User: What surface does this nanobody cover on its target, a Bacillales protein with a prolyl 4-hydroxylase-type Fe(2+) 2OG dioxygenase domain?

Target: MIPKDIFVVDGFYSNPEQVRSFALRADYTNFGDEQNFPGAESEKSFFSSNHKETFEKLIGKPIITKPDEYVFGKFRYSTKEDFAHTKVHLDHGVEWTGIIYLTKDEDCRGGLGIYRHKKTGLNKAPELYELETYHCTDICEFDGKYVYPDSKKEDAWEKIYEIPLKFNRLILFQGSKYFHGITEQFGNSINDARLTQNFFFQEKLR

Starting nanobody: QVQLQESGGGLVQAGGSLRLSCAASGNRYSLYVLGWYRQAPGKEREFVAAIKRDGRAFYADSVKGRFTISRDNAKNTVYLQMNSLKPEDTAVYYCASMSYQYWGQGTQVTVSS

In silico complex, binder last:
Amino acid sequence: MIPKDIFVVDGFYSNPEQVRSFALRADYTNFGDEQNFPGAESEKSFFSSNHKETFEKLIGKPIITKPDEYVFGKFRYSTKEDFAHTKVHLDHGVEWTGIIYLTKDEDCRGGLGIYRHKKTGLNKAPELYELETYHCTDICEFDGKYVYPDSKKEDAWEKIYEIPLKFNRLILFQGSKYFHGITEQFGNSINDARLTQNFFFQEKLR
Amino acid sequence: QVQLQESGGGLVQAGGSLRLSCAASGNRYSLYVLGWYRQAPGKEREFVAAIKRDGRAFYADSVKGRFTISRDNAKNTVYLQMNSLKPEDTAVYYCASMSYQYWGQGTQVTVSS
Repeated sequence: MIPKDIFVVDGFYSNPEQVRSFALRADYTNFGDEQNFPGAESEKSFFSSNHKETFEKLIGKPIITKPDEYVFGKFRYSTKEDFAHTKVHLDHGVEWTGIIYLTKDEDCRGGLGIYRHKKTGLNKAPELYELETYHCTDICEFDGKYVYPDSKKEDAWEKIYEIPLKFNRLILFQGSKYFHGITEQFGNSINDARLTQNFFFQEKLR
Repeated sequence: QVQLQESGGGLVQAGGSLRLSCAASGNRYSLYVLGWYRQAPGKEREFVAAIKRDGRAFYADSVKGRFTISRDNAKNTVYLQMNSLKPEDTAVYYCASMSYQYWGQGTQVTVSS
């Protein structure tokens, strides 16, 4: 069963074909394979107050949306030829990660994997009080010692859940706590490859 | 959009010091946690140090007490002061956004005995 703090919402947009058409025409920058996500990200963000309100309703808390500080509503795409520097990872500097899928259902492959780290036995990033067990004082130190070295090593991770890609599906989760990654690269161009709209934000009182 | 440029590497005798610099540009999210990693020949890239925007710093065990990371938020520059250098510190040192979005091209540090 998917954890209760991972929100999966189907039918997110009332007009998802228009949003996809917009994404297909956006201007993109491809950063190569030296980042945590494969492929390219749009130069402009696309969002409204409805995004903020919906996310607040889902998590039950007010949020901070600072588009000049956080990626909030940018599109990303990647093909089967695109790779990232890391595979299984944690998101740093944010608390929540939102992904809206814009790949058409006939082209969707794989999904978002949620993993257990075999060496530590952890299903999630350690809480502050657990860091001493790993001789760490902060999650960044833990990441450097345990997560980063194993990021691309498939045998280091056990996939606990996979949330499949689906057209017009939102996945909203704490990417700072769940070890996660893309399970499958596919497609030959933006038209049939993984195409998403991405959101990163924090809770207001943190 | 994020740009990271390292400088300050070079050749130094064991026991010596070097100061690396990383000029960074980008949004607050991508620059919230900045760090240094290193890669010696034939080895995997490893964590060295990281620093948050508020100045909290963290170190790998192998460099604690010898290396100091600092940042100047007004200049968006991160520094690594490396003292008491050992031959095993020989590596290419990379500046990184800890969001794993971006890496610099690296600067060579060579410590001779």

Model: Mostly loops, plus a helical stretch. Binder CDR1 lies against target E69, Y70 and G93, and CDR3 reaches target N36, T86 and H92. CDR2 meets target D138, while the framework covers target G144 and Y148. Numbering is sequential along each chain, without an antibody scheme. Every structure and binding effect here, however plausible, is computed rather than measured.

User: Binder Y29 in CDR1 packs against target Y70, G93 and V94, and Y59 in CDR2 grazes target E141. Should I expect Y29G+Y59H to leave binding intact, or change it?

Model: Change it, for the better, by prediction, so this becomes the parent sequence. G29 gives up the packing but keeps a backbone hydrogen bond with target E69, and H59 still only grazes E141. Glycine may let the loop settle more easily, though neither mutation is isolated.

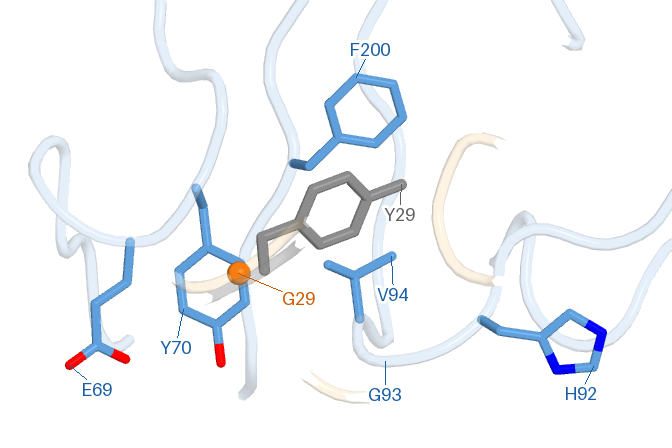
Y29G near target E69, Y70 and V94, with the old side chain gray, the new one orange and target residues blue. Throughout, dashed lines are the polar contacts of just the one model drawn; the text follows the consensus of the predictions, so the two can differ.

User: Binder R28 in CDR1 touches target D68 and E69, and Q101 in CDR3 rests on target N36. Does R28K+Q101W bind less or more avidly than the parent sequence?

Model: More avidly, in the prediction, and both mutations carry forward. K28 keeps only the E69 contact. W101 packs against target T86, H89 and D143 and hydrogen-bonds to the L90 backbone. Binder M98 and Y100 gain hydrogen bonds to the backbones of target H92 and V71, respectively. The broad indole plausibly anchors a rearranged CDR3, although K28 may contribute.

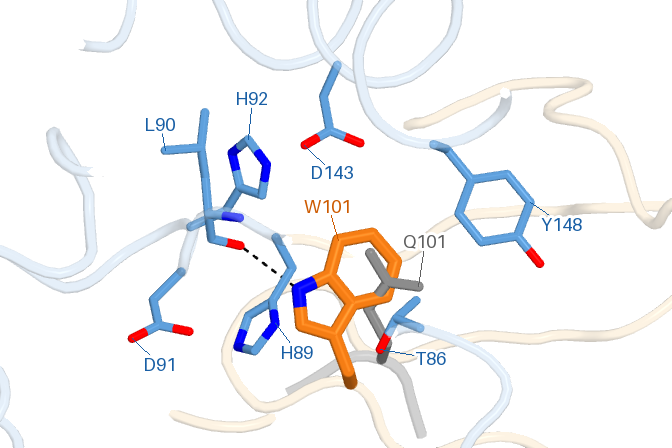
Q101W beside target T86, H89, L90 and D143.

User: Binder N27 in CDR1 lies on target E69, and S99 in CDR3 hydrogen-bonds to the target H92 backbone. How does N27R+S99Y affect recognition?

Model: Predicted recognition suffers badly. R27 reaches target D68 and E69 but sits near the positive K74. Y99 trades H92 for target Y70, V94 and V71. Charge repulsion or a displaced CDR3 could be responsible.

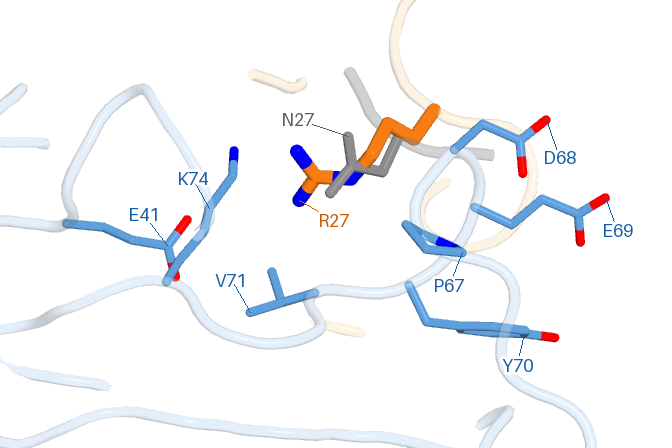
N27R near target D68, E69 and K74.

User: Binder Y32 in CDR1 touches target E69, Y70 and G93. Binder Y100 packs against target V71, V94 and F200 and hydrogen-bonds to the V71 backbone. Does Y32W+Y100R leave binding intact?

Model: No, it severely impairs predicted binding. W32 retains only G93. R100 forms a salt bridge with target E41 but approaches the positive R76. That bridge is probably poor compensation for leaving a hydrophobic patch.

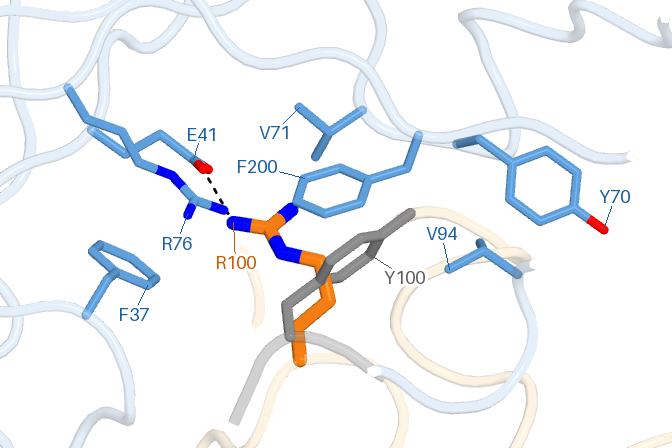
Y100R among target E41, V71, R76 and F200.

User: Binder V33 in CDR1 touches target H92. Y102 in CDR3 packs against target F31 and F37 and hydrogen-bonds to E41 and R76. Should V33L+Y102M be considered a gain-of-binding mutant?

Model: No, it is predicted to lose heavily. The mutant cannot be placed reliably, so its contacts are unknown. Methionine lacks tyrosine's ring and hydroxyl, and leucine may crowd H92.

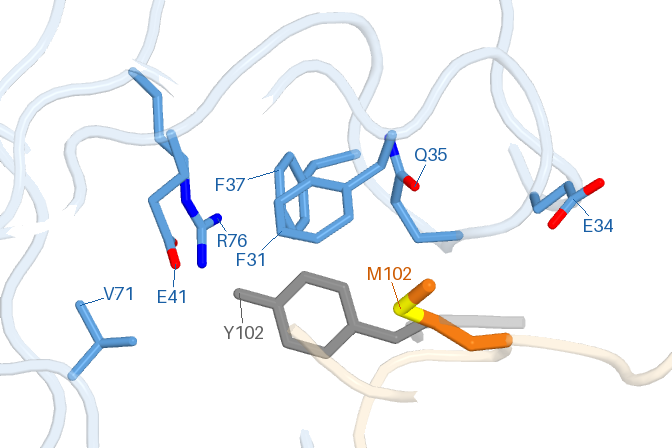
Y102M near target F31, F37, E41 and R76.

User: Y100L+Y102R replaces both CDR3 tyrosines, one by target V71 and the other by target F31. Should I expect binding to hold or change?

Model: Expect a large change for the worse. L100 merely brushes target Q35 and N36. R102 keeps F31 but loses F37 and the hydrogen bonds. Both sites seem to suit a ring carrying a polar tip.

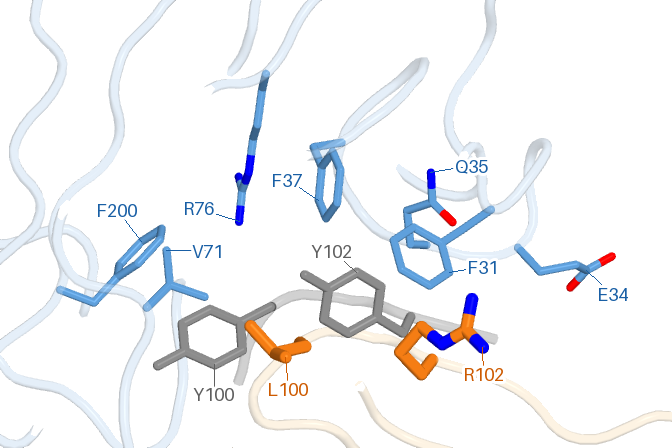
Y100L+Y102R with target F31, Q35, V71 and R76.

User: Binder A50 in CDR2 grazes target C140, and S99 bonds to target H92. Is A50Y+S99H a less or more avid binder?

Model: Far less avid, by prediction, with no dependable pose. Both mutations put rings in place of small side chains, so crowding is a reasonable guess.

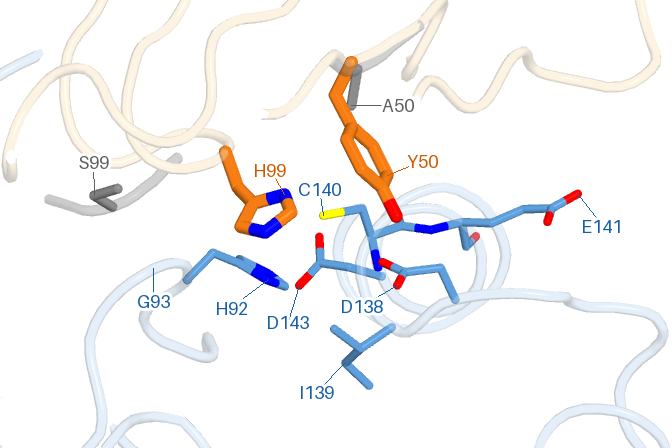
A50Y+S99H laid onto the parent's pose, near target H92 and C140.

User: Binder F58 in CDR2 covers target D138, C140 and E141. M98 in CDR3 packs against target H92 and shares a backbone hydrogen bond with it. What does F58Y+M98V do to recognition?

Model: Modelled recognition falls sharply, and the placement is uncertain. Branched valine may distort the backbone at H92, though the added hydroxyl at 58 could also matter.

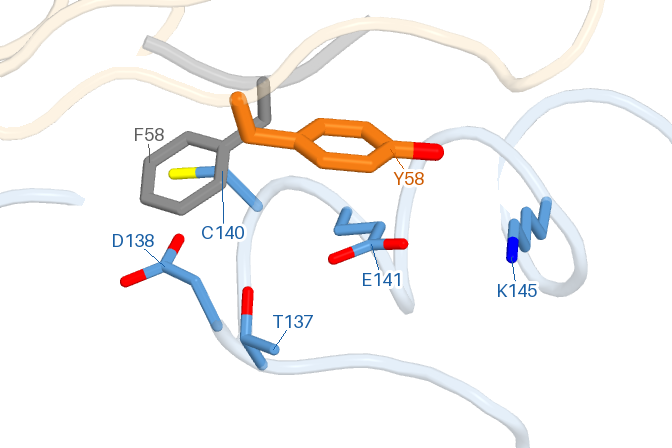
F58Y beside target D138, C140 and E141.

User: Binder G29 and M98 make backbone hydrogen bonds with target E69 and H92, respectively. Does G29Y+M98G preserve binding?

Model: No, predicted binding is greatly impaired, and no trustworthy pose emerges. Glycine removes the side chain that lay against H92 and may loosen CDR3. The restored Y29 could add to the cost.

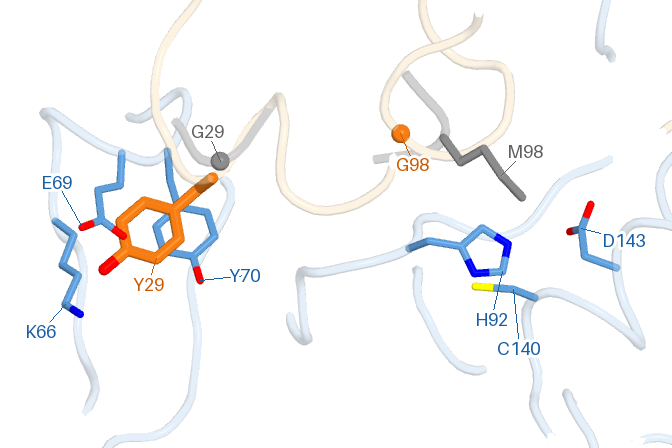
G29Y+M98G laid onto the parent's pose, near target E69, Y70 and H92.

User: Binder Y100 sits against target V71, V94 and F200, and W101 against target T86, H89 and D143. Does Y100M+W101S count as a gain?

Model: No, a large predicted loss. M100 keeps only its V71 packing, S101 turns to target N36, and binder M98 loses its hydrogen bond with H92. The two rings probably position the whole loop.

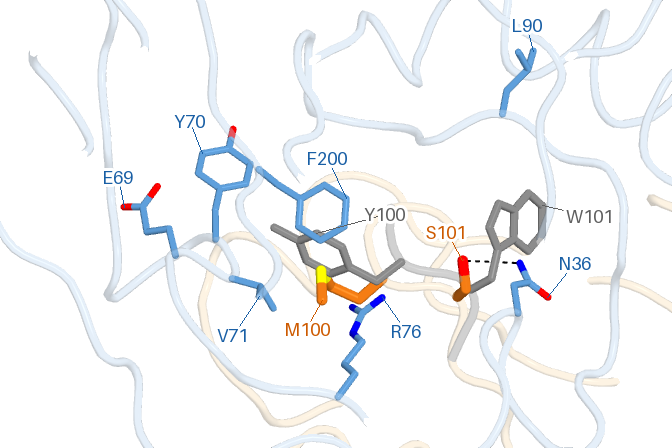
Y100M+W101S with target N36, V71, L90 and F200.

User: Binder K28 rests on target E69, and W101 bonds to the target L90 backbone. Should K28W+W101P leave binding intact, or change it?

Model: It is expected to make binding much worse. W28 finds no stable partner, and P101 moves to target N36 and F37. Proline has no hydrogen bond donor for L90 and may bend CDR3, which also loses bonds to target V71 and H92.

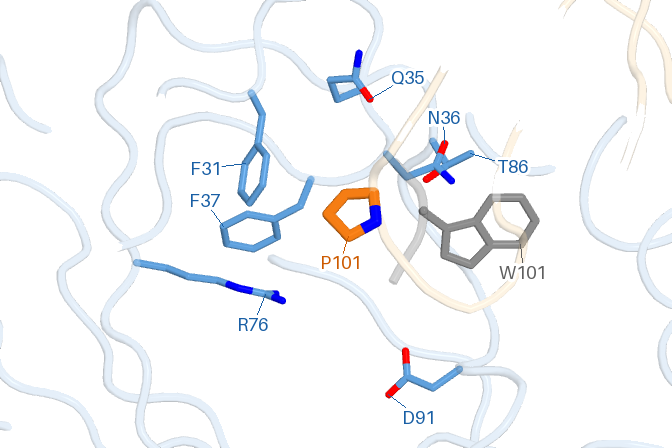
W101P near target N36, F37 and T86.

User: G29Y+W101Q restores starting residues at the contacts with target E69 and H89. Does it bind less or more avidly than the parent sequence?

Model: Much less avidly, in the model. Y29 packs against target E69 and Y70 without the backbone bond. Q101 still bonds to L90 but swaps tryptophan's packing for N36, suggesting that the hydrogen bond alone is insufficient.

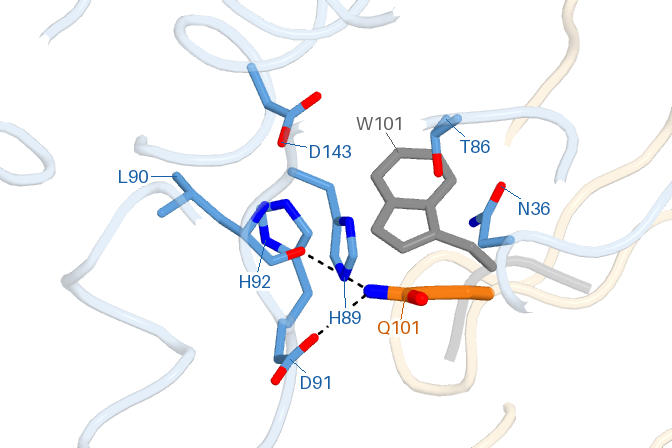
W101Q among target N36, T86, H89 and L90.

User: With binder M98 on target H92 and Y100 on target V71, V94 and F200, how does M98S+Y100W affect recognition?

Model: Predicted recognition deteriorates greatly, leaving no reliable pose to inspect. Serine may be too short to cover H92, or tryptophan too wide for tyrosine's site.

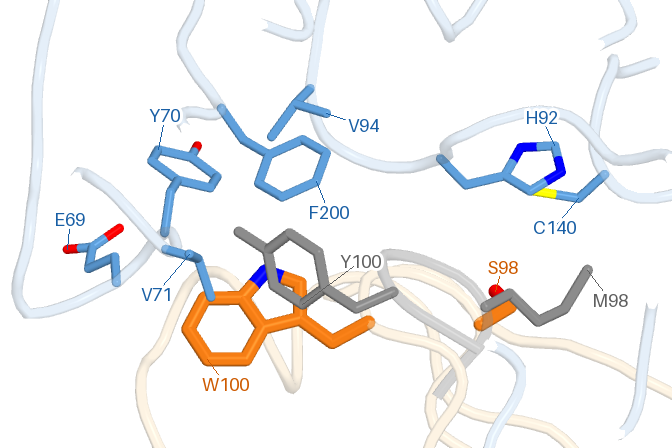
M98S+Y100W near target V71, H92, V94 and F200.

User: Binder K52 in CDR2 forms a salt bridge with target D138, and Y100 bonds to the target V71 backbone. Does K52R+Y100F leave binding intact?

Model: No, predicted binding drops steeply. R52 keeps the salt bridge, and F100 still packs against V94 and F200, but the V71 contacts disappear. That points to the tyrosine hydroxyl, without clearing R52.

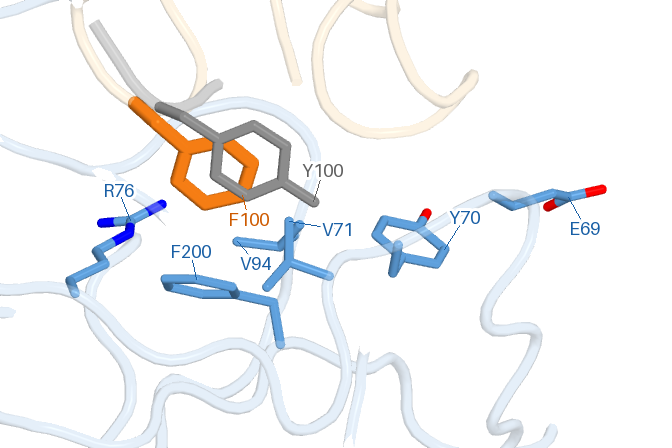
Y100F beside target V71, V94 and F200.

User: Binder N27 touches target E69, and V33 touches target H92. Is N27F+V33M a gain-of-binding mutant?

Model: No, the predicted loss is large and the pose unresolved. As with leucine, a longer side chain at 33 may crowd H92, but F27's share is unknown.

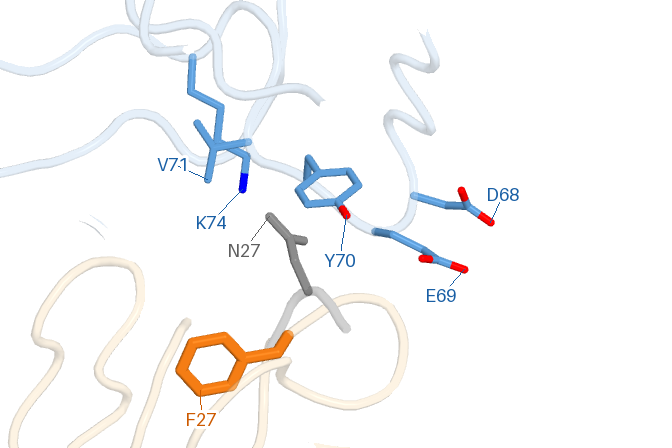
N27F laid onto the parent's pose, near target E69, Y70 and V71.

User: Binder M98 and S99 both hydrogen-bond to the target H92 backbone. Should I expect M98I+S99E to alter binding?

Model: Yes, very much for the worse, by prediction, again without a credible pose. Branching at 98 or a larger, charged residue at 99 may spoil the close approach to H92.

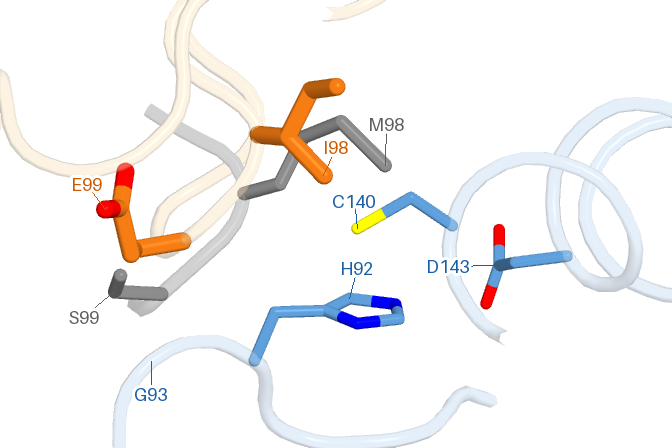
M98I+S99E near target H92, G93 and D143.

User: Binder N27 lies on target E69, while Y32 hydrogen-bonds to E69 and packs against target Y70 and G93. Does N27W+Y32Q bind less or more avidly?

Model: More avidly, by prediction, making it the parent sequence. W27 spreads over target E69, Y70 and V71. Q32 keeps tyrosine's packing and bonds to the E69 backbone, while binder K28 and G29 shift to target D68. The wider coverage plausibly helps, though the credit cannot be divided.

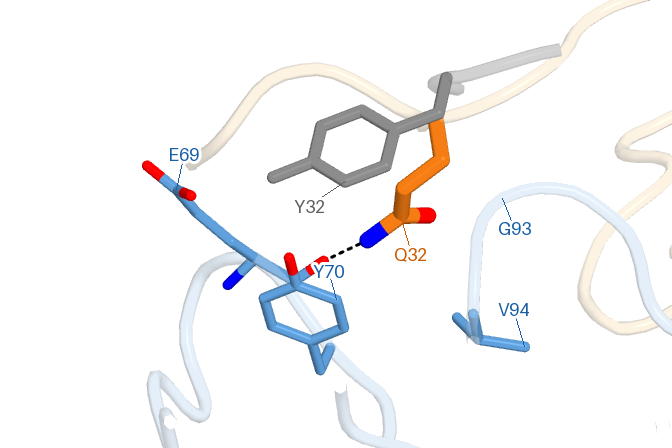
Y32Q beside target E69, Y70 and G93.

User: Which design is best overall?

Model: That one, carrying N27W+R28K+Y29G+Y32Q+Y59H+Q101W. It is predicted to bind far better than the starting nanobody, with a confidently modelled interface.

Final sequence: QVQLQESGGGLVQAGGSLRLSCAASGWKGSLQVLGWYRQAPGKEREFVAAIKRDGRAFHADSVKGRFTISRDNAKNTVYLQMNSLKPEDTAVYYCASMSYWYWGQGTQVTVSS

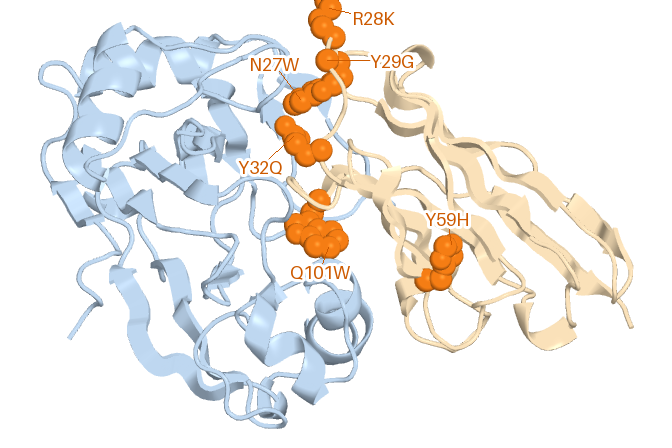
The final complex, with the target pale blue, the binder pale orange and side chains differing from the start as orange spheres.

User: What does this target want from a binder?

Model: The predictions favor a precisely fitted CDR3. Binder M98 and a small S99 hold target H92. Y100 offers a ring to target V94 and F200 and a hydrogen bond to V71. W101 covers target H89 and bonds to L90, and Y102 meets target F31 and E41.

In CDR1 they favor tryptophan at 27, glycine at 29, glutamine at 32 and a compact valine at 33. Binder K52, D61 and K64 keep salt bridges with target D138, K145 and E141, respectively, and framework Y37 and W103 cover target Y148.

They disfavor replacing the CDR3 aromatics, even conservatively, shortening or branching residue 98, enlarging 33 or 99, and placing arginine near target K74 or R76. Because the mutations come in pairs, each single-position preference remains an inference.